# Substitutions in an antibody Fv against bacterial glutaredoxin

Target, bacterial glutaredoxin: MAKVVIYTVDYCPYCNKAKKLLKEKCIEFEDHDITANETEGRKQLGEMLGIEGRVSVPQIIINGKHIGGYTDLKALDESGKLDELFNSPTN

Starting Fv, numbered sequentially along each chain: VH: EVQLVESGGGLVQPGGSLRLSCAASGFTLRRFIMHWVRQAPGKGLEWVGWIWAAVGQNDYADSVKGRFTISADTSKNTAYLQMNSLRAEDTAVYYCARLSSYRNYWGQGTLVTVSS VL: DIQMTQSPSSLSASVGDRVTITCRASQDIASYLAWYQQKPGKAPKLLIYSATSLQSGVPSRFSGSGSGTDFTLTISSLQPEDFATYYCQQLLYQPDTFGQGTKVEIK

All structures and binding effects described here are computed predictions, not measurements.

## Heavy Phe32Tyr / light Tyr32Phe

In the starting design, heavy Phe32 in CDR-H1 rests against target Glu47 and Met48. Light Tyr32 in CDR-L1 touches target Ile67 and hydrogen-bonds to its backbone. The two substitutions yield a binder predicted to grip the target less firmly, so the starting design remains the current lead.

Both rings keep their packing partners, but the bond to Ile67 disappears, as does the packing of heavy Arg31 and Ser101 against target Gln44 and His66. Removing the light-chain hydroxyl is a plausible cause, though the two substitutions are not tested separately.

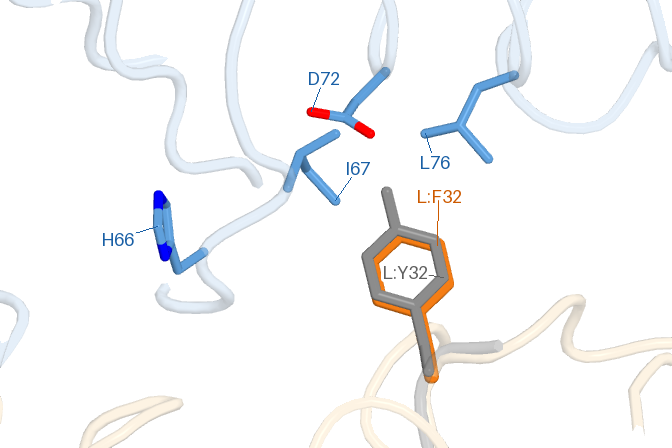
Light Tyr32Phe, with the old side chain in gray, the new one in orange, and target His66, Ile67, Asp72 and Leu76 in blue. Dashes in these pictures mark polar contacts in a single prediction; the text goes by what most predictions agree on, which may be fewer bonds.

## Light Asp96Gly

Light Asp96 in CDR-L3 forms a salt bridge with target Lys65. The Asp96Gly variant is predicted to bind far worse than the current lead and is dropped.

Its placement on the target is too uncertain to assign contacts. Glycine has no carboxylate, so the likely cost is leaving Lys65 without its charged partner.

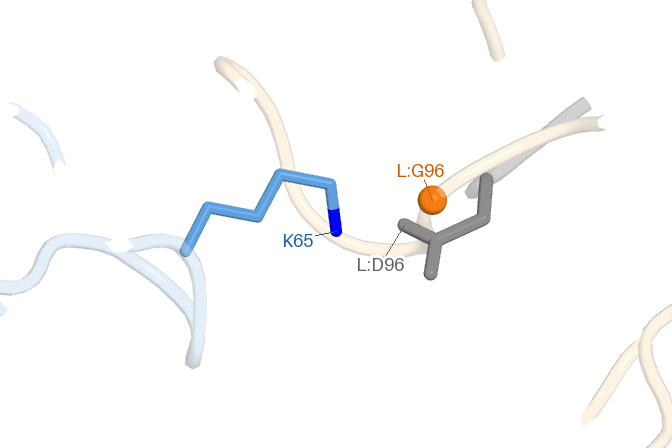
Light Asp96Gly, overlaid on the current lead's pose, with target Lys65.

## Heavy Phe32Lys

Heavy Phe32 lies against Glu47 and Met48 in a target helix. Applied to the current lead, Phe32Lys is predicted to disfavor binding and is not kept.

Lysine touches the same two residues, and new hydrogen bonds link heavy Arg31 to target Gln44 and heavy Arg98 to the Glu47 backbone. The contacts therefore do not explain the decline. A nonpolar ring may simply suit the neighboring methionine better.

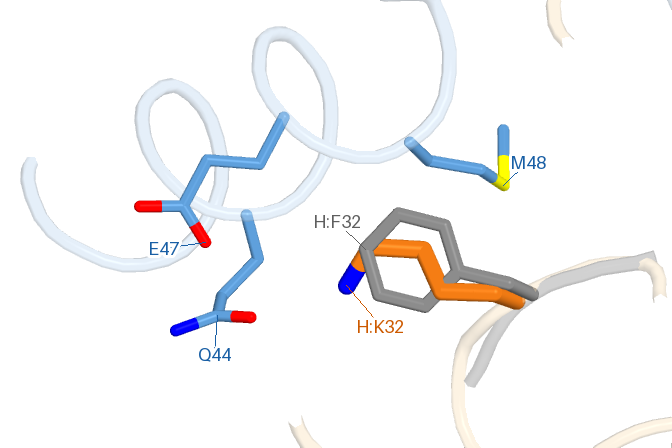
Heavy Phe32Lys beside target Gln44, Glu47 and Met48.

## Light Leu92Gln

Light Leu92 in CDR-L3 makes a hydrophobic contact with target Leu76. For glutamine here, the prediction is strongly unfavorable, and leucine stays.

No reliable bound arrangement emerges. Glutamine is similar in size but polar, and burying its amide against a leucine probably sacrifices hydrogen bonds to water without replacing them.

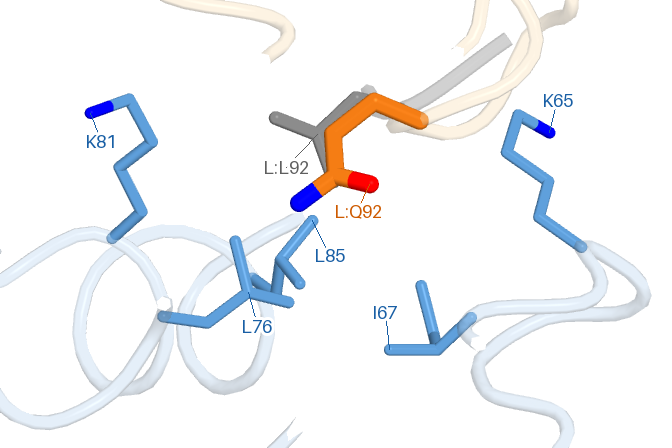
Light Leu92Gln, overlaid on the current lead's pose, near target Ile67, Leu76 and Leu85.

## Heavy Ser101Leu

Heavy Ser101 in CDR-H3 sits against target His66 and hydrogen-bonds to it. The computed effect of Ser101Leu on binding is roughly neutral, and the current lead is unchanged.

Leucine only grazes His66, and heavy Arg31 loses its packing against target Gln44. This suggests that the serine's hydrogen bond contributes little net stability.

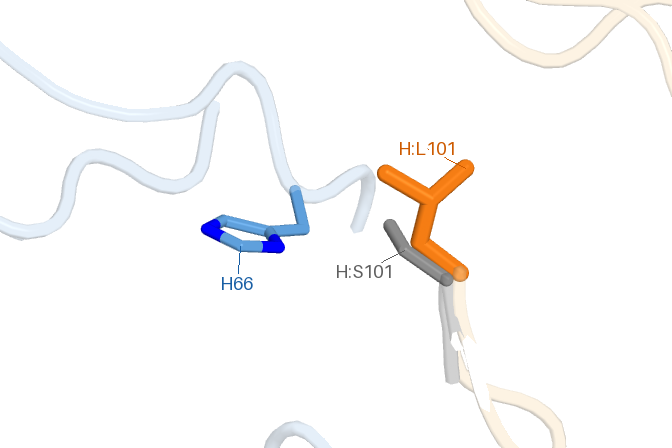
Heavy Ser101Leu next to target His66.

## Light Tyr32Trp

Light Tyr32 holds target Ile67 through both packing and a bond to its backbone. Tyr32Trp yields a binder modelled to grip far less firmly than the current lead, and it is discarded.

Tryptophan touches target His66 and Ile67 but lacks the backbone bond. Heavy Ser101 also loses its bond to His66, and light Leu92 leaves target Leu76. The larger ring apparently cannot replace the tyrosine hydroxyl and may displace its neighbors.

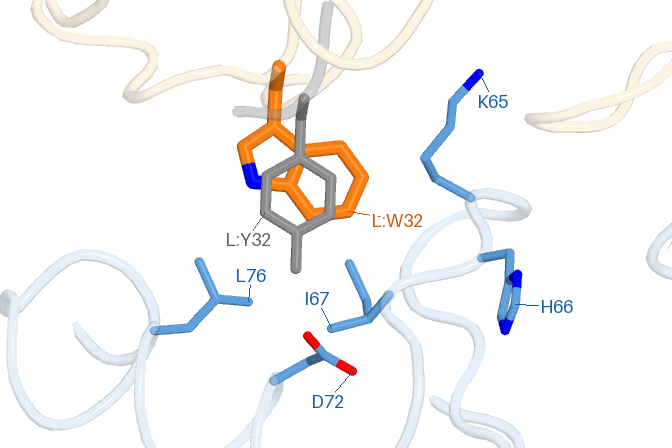
Light Tyr32Trp with target His66, Ile67 and Leu76.

## Heavy Ser100Thr / light Leu92Thr

Heavy Ser100 in CDR-H3 touches target Leu49 and hydrogen-bonds to its backbone, while light Leu92 meets target Leu76. The double-threonine variant is predicted to bind far worse than the current lead, and neither substitution is carried forward.

The complex is too uncertain for its contacts to be read. A shorter, more polar residue at light position 92 could weaken the hydrophobic contact, consistent with the glutamine result, but heavy Thr100 may also contribute.

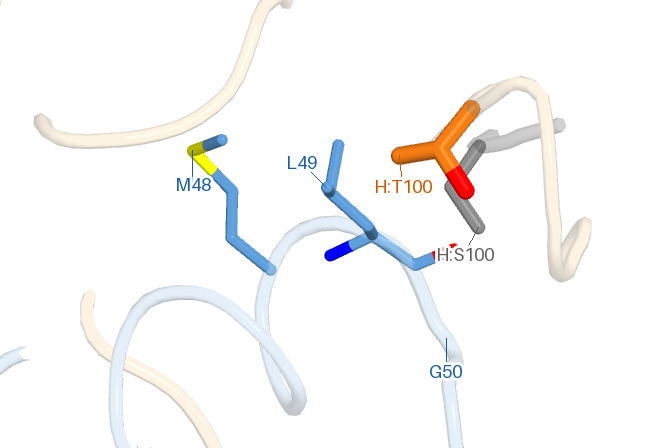
Heavy Ser100Thr, overlaid on the current lead's pose, with target Met48, Leu49 and Gly50.

## Light Leu92Phe

Phenylalanine puts an aromatic ring where light Leu92 touches target Leu76. Applied to the current lead, Leu92Phe is predicted to strongly disfavor binding and is set aside.

Again the Fv cannot be placed with confidence. Hydrophobicity alone seems insufficient, and the site probably also needs leucine's size and shape.

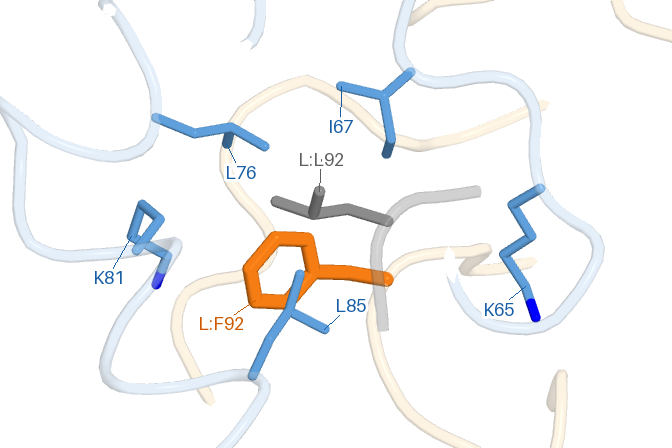
Light Leu92Phe among target Ile67, Leu76, Lys81 and Leu85.

## Light Gln94Thr

Light Gln94 in CDR-L3 hydrogen-bonds to target Lys65. For threonine here, the prediction is favorable, and this variant becomes the current lead.

Threonine preserves the bond. Light Asp96 now also packs against Lys65, and the backbone of heavy Asn58 bonds to target Lys3. A shorter side chain may make the same hydrogen bond with less loss of flexibility while letting the loop settle closer.

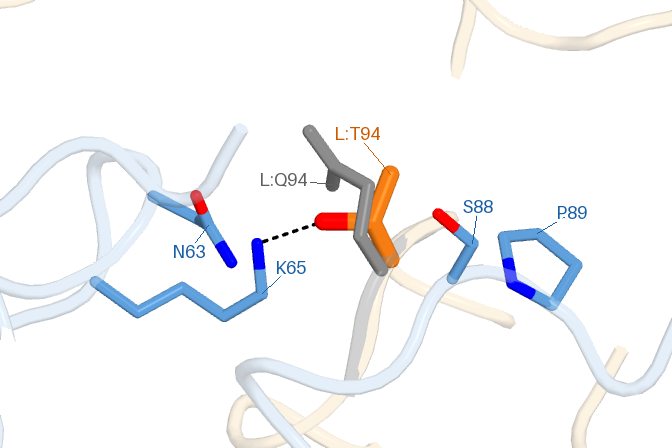
Light Gln94Thr with target Asn63, Lys65, Ser88 and Pro89.

## Light Asp96Leu

Light Asp96 now engages target Lys65 through packing as well as charge. The predicted effect of Asp96Leu on binding is severely detrimental, so the current lead keeps aspartate.

No dependable model of the complex results. Tiny glycine and bulky leucine fare similarly here, which points to the missing negative charge as the common cause.

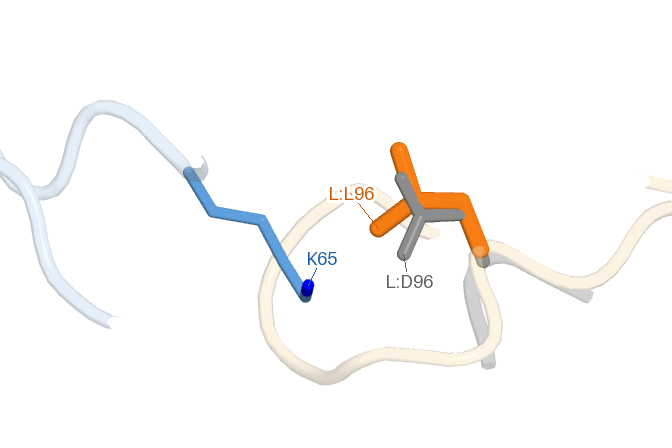
Light Asp96Leu, overlaid on the current lead's pose, with target Lys65.

## Heavy Arg103Lys

Heavy Arg103 in CDR-H3 forms a salt bridge with Glu52 in a target loop. Arg103Lys yields a binder expected to grip about as firmly as the current lead, and it is not adopted.

Lysine maintains the bridge and touches target Gly50, while light Asp96 loses its packing against target Lys65. Either positive side chain appears able to pair with Glu52.

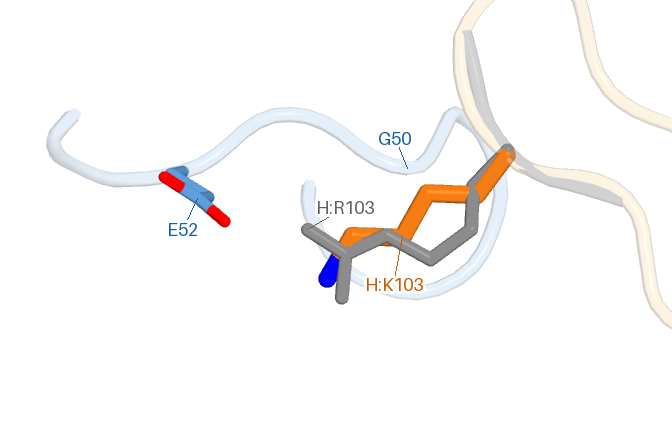
Heavy Arg103Lys near target Gly50 and Glu52.

## Heavy Tyr102Gln

Heavy Tyr102 in CDR-H3 lies across target Gly50, Ile51 and His66. The Tyr102Gln variant is predicted to bind better and takes over as the current lead.

Glutamine retains only the Ile51 contact, but neighboring heavy Ser101 gains a hydrogen bond to the backbone of target Leu49. Removing the bulky ring may let CDR-H3 approach the target's main chain more closely.

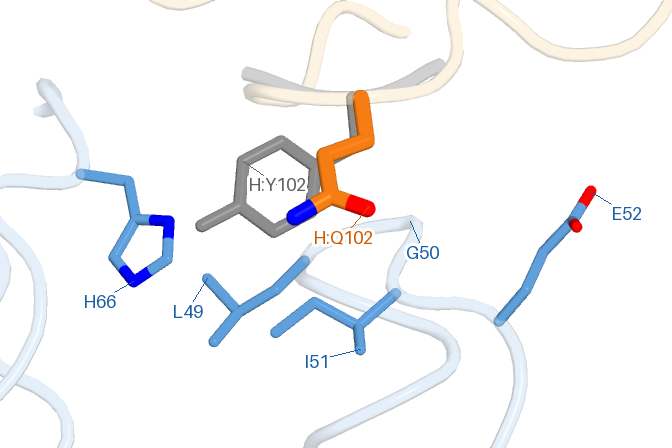
Heavy Tyr102Gln with target Leu49, Gly50, Ile51 and His66.

## Light Tyr32Ser / light Leu91Lys

Light Tyr32 still touches target Ile67 and bonds to its backbone, whereas light Leu91 in CDR-L3 only brushes target Lys65. Applied to the current lead, the pair is computed to strongly disfavor binding and is rejected.

Serine makes no lasting contact, and the new lysine remains marginal to Lys65. Heavy Ser101 loses its bond to target Leu49 and its hold on target His66. Loss of the tyrosine fits the earlier variants at this position, although repulsion between the two lysines could add to the cost.

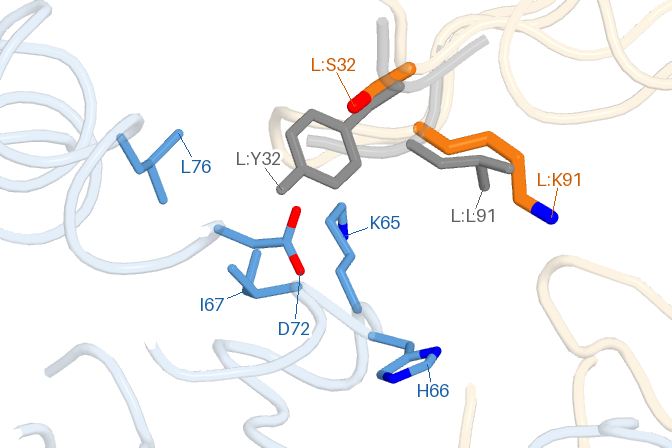
Light Tyr32Ser/Leu91Lys with target Lys65, His66 and Ile67.

## Heavy Arg31Gln

In the current lead, heavy Arg31 in CDR-H1 leans on target Gln44. The modelled effect of Arg31Gln on binding is about neutral, and arginine is retained.

Glutamine makes only a glancing contact with target Met48, so the packing against Gln44 seems dispensable.

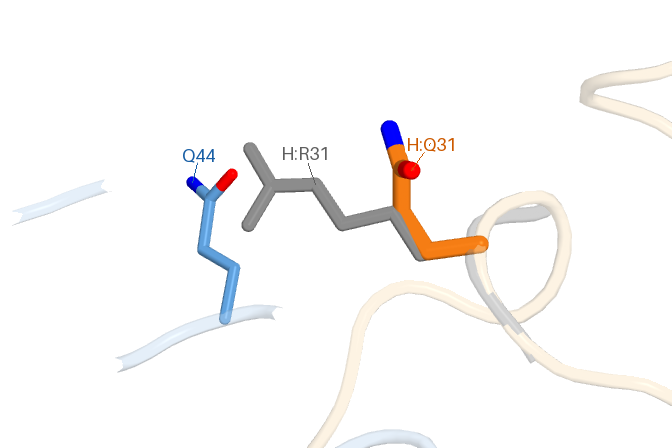
Heavy Arg31Gln beside target Gln44.

## Heavy Ser100Leu / heavy Arg103Asn

Heavy Ser100 touches target Leu49 and bonds to its backbone. Heavy Arg103 rests against target Gly50 and Glu52, forming a salt bridge with the latter. The predicted effect of Ser100Leu/Arg103Asn on binding is favorable relative to the current lead, and both substitutions are kept.

Leucine gives up the serine's hydrogen bond but reaches target Met48, Leu49, Ile61, Lys65 and His66. Asparagine trades the salt bridge for hydrogen bonds to the backbones of target Glu47 and Met48, and its own main chain pairs with that of Leu49. Filling a largely hydrophobic patch and securing the adjacent backbone could both help, but neither substitution is tested alone.

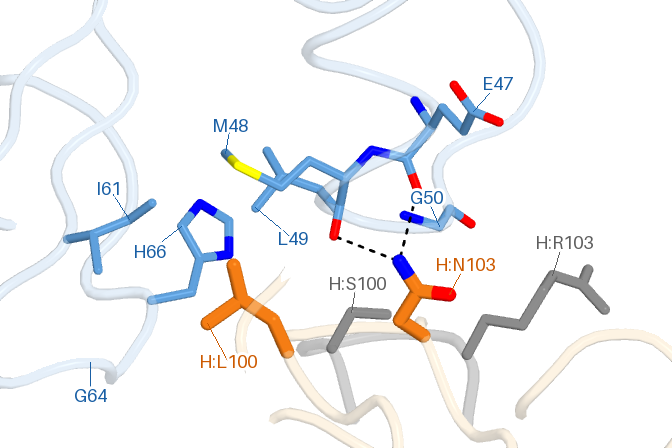
Heavy Ser100Leu/Arg103Asn with target Glu47, Met48, Leu49, Ile61 and His66.

## Heavy Ser100Leu/Tyr102Gln/Arg103Asn with light Gln94Thr

The best design overall carries these four substitutions. It is predicted to bind far better than the starting Fv, and its interface is modelled with confidence.

Final sequence: VH: EVQLVESGGGLVQPGGSLRLSCAASGFTLRRFIMHWVRQAPGKGLEWVGWIWAAVGQNDYADSVKGRFTISADTSKNTAYLQMNSLRAEDTAVYYCARLLSQNNYWGQGTLVTVSS VL: DIQMTQSPSSLSASVGDRVTITCRASQDIASYLAWYQQKPGKAPKLLIYSATSLQSGVPSRFSGSGSGTDFTLTISSLQPEDFATYYCQQLLYTPDTFGQGTKVEIK

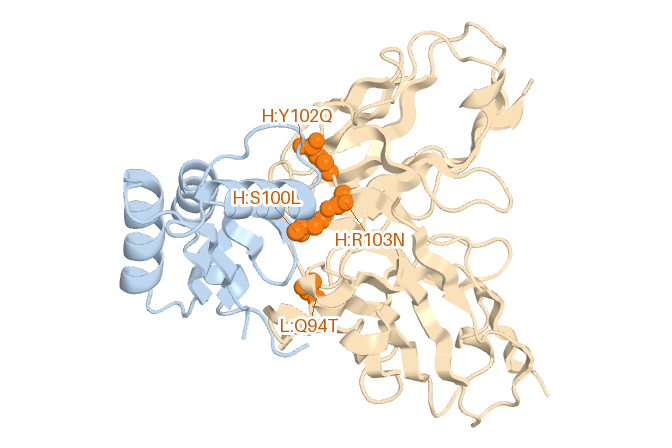
The whole final complex, with the target in pale blue, the binder in pale orange and the side chains that differ from the start as orange spheres.

## What this target wants from a binder

On the light chain, the predictions favor a negative charge at position 96 and a compact hydrogen-bonding residue at 94, both facing target Lys65. They favor leucine at 92 against target Leu76, and tyrosine at 32, which both packs against target Ile67 and bonds to its backbone.

On the heavy chain, they favor glutamine over tyrosine at 102, and the combination of hydrophobic Leu100 with polar Asn103 around target Met48 and Leu49. Heavy positions 31 and 101 tolerate the single alternative tried at each. The final model also places heavy Trp52 against target Val5, Tyr7, Met48 and Ile61, and pairs light Asp28 and Tyr93 with target Lys81 and Glu84, though no variant tests these positions.

The predictions argue against removing the charge of light Asp96, making light Leu92 polar or aromatic, replacing light Tyr32, or putting lysine at heavy position 32.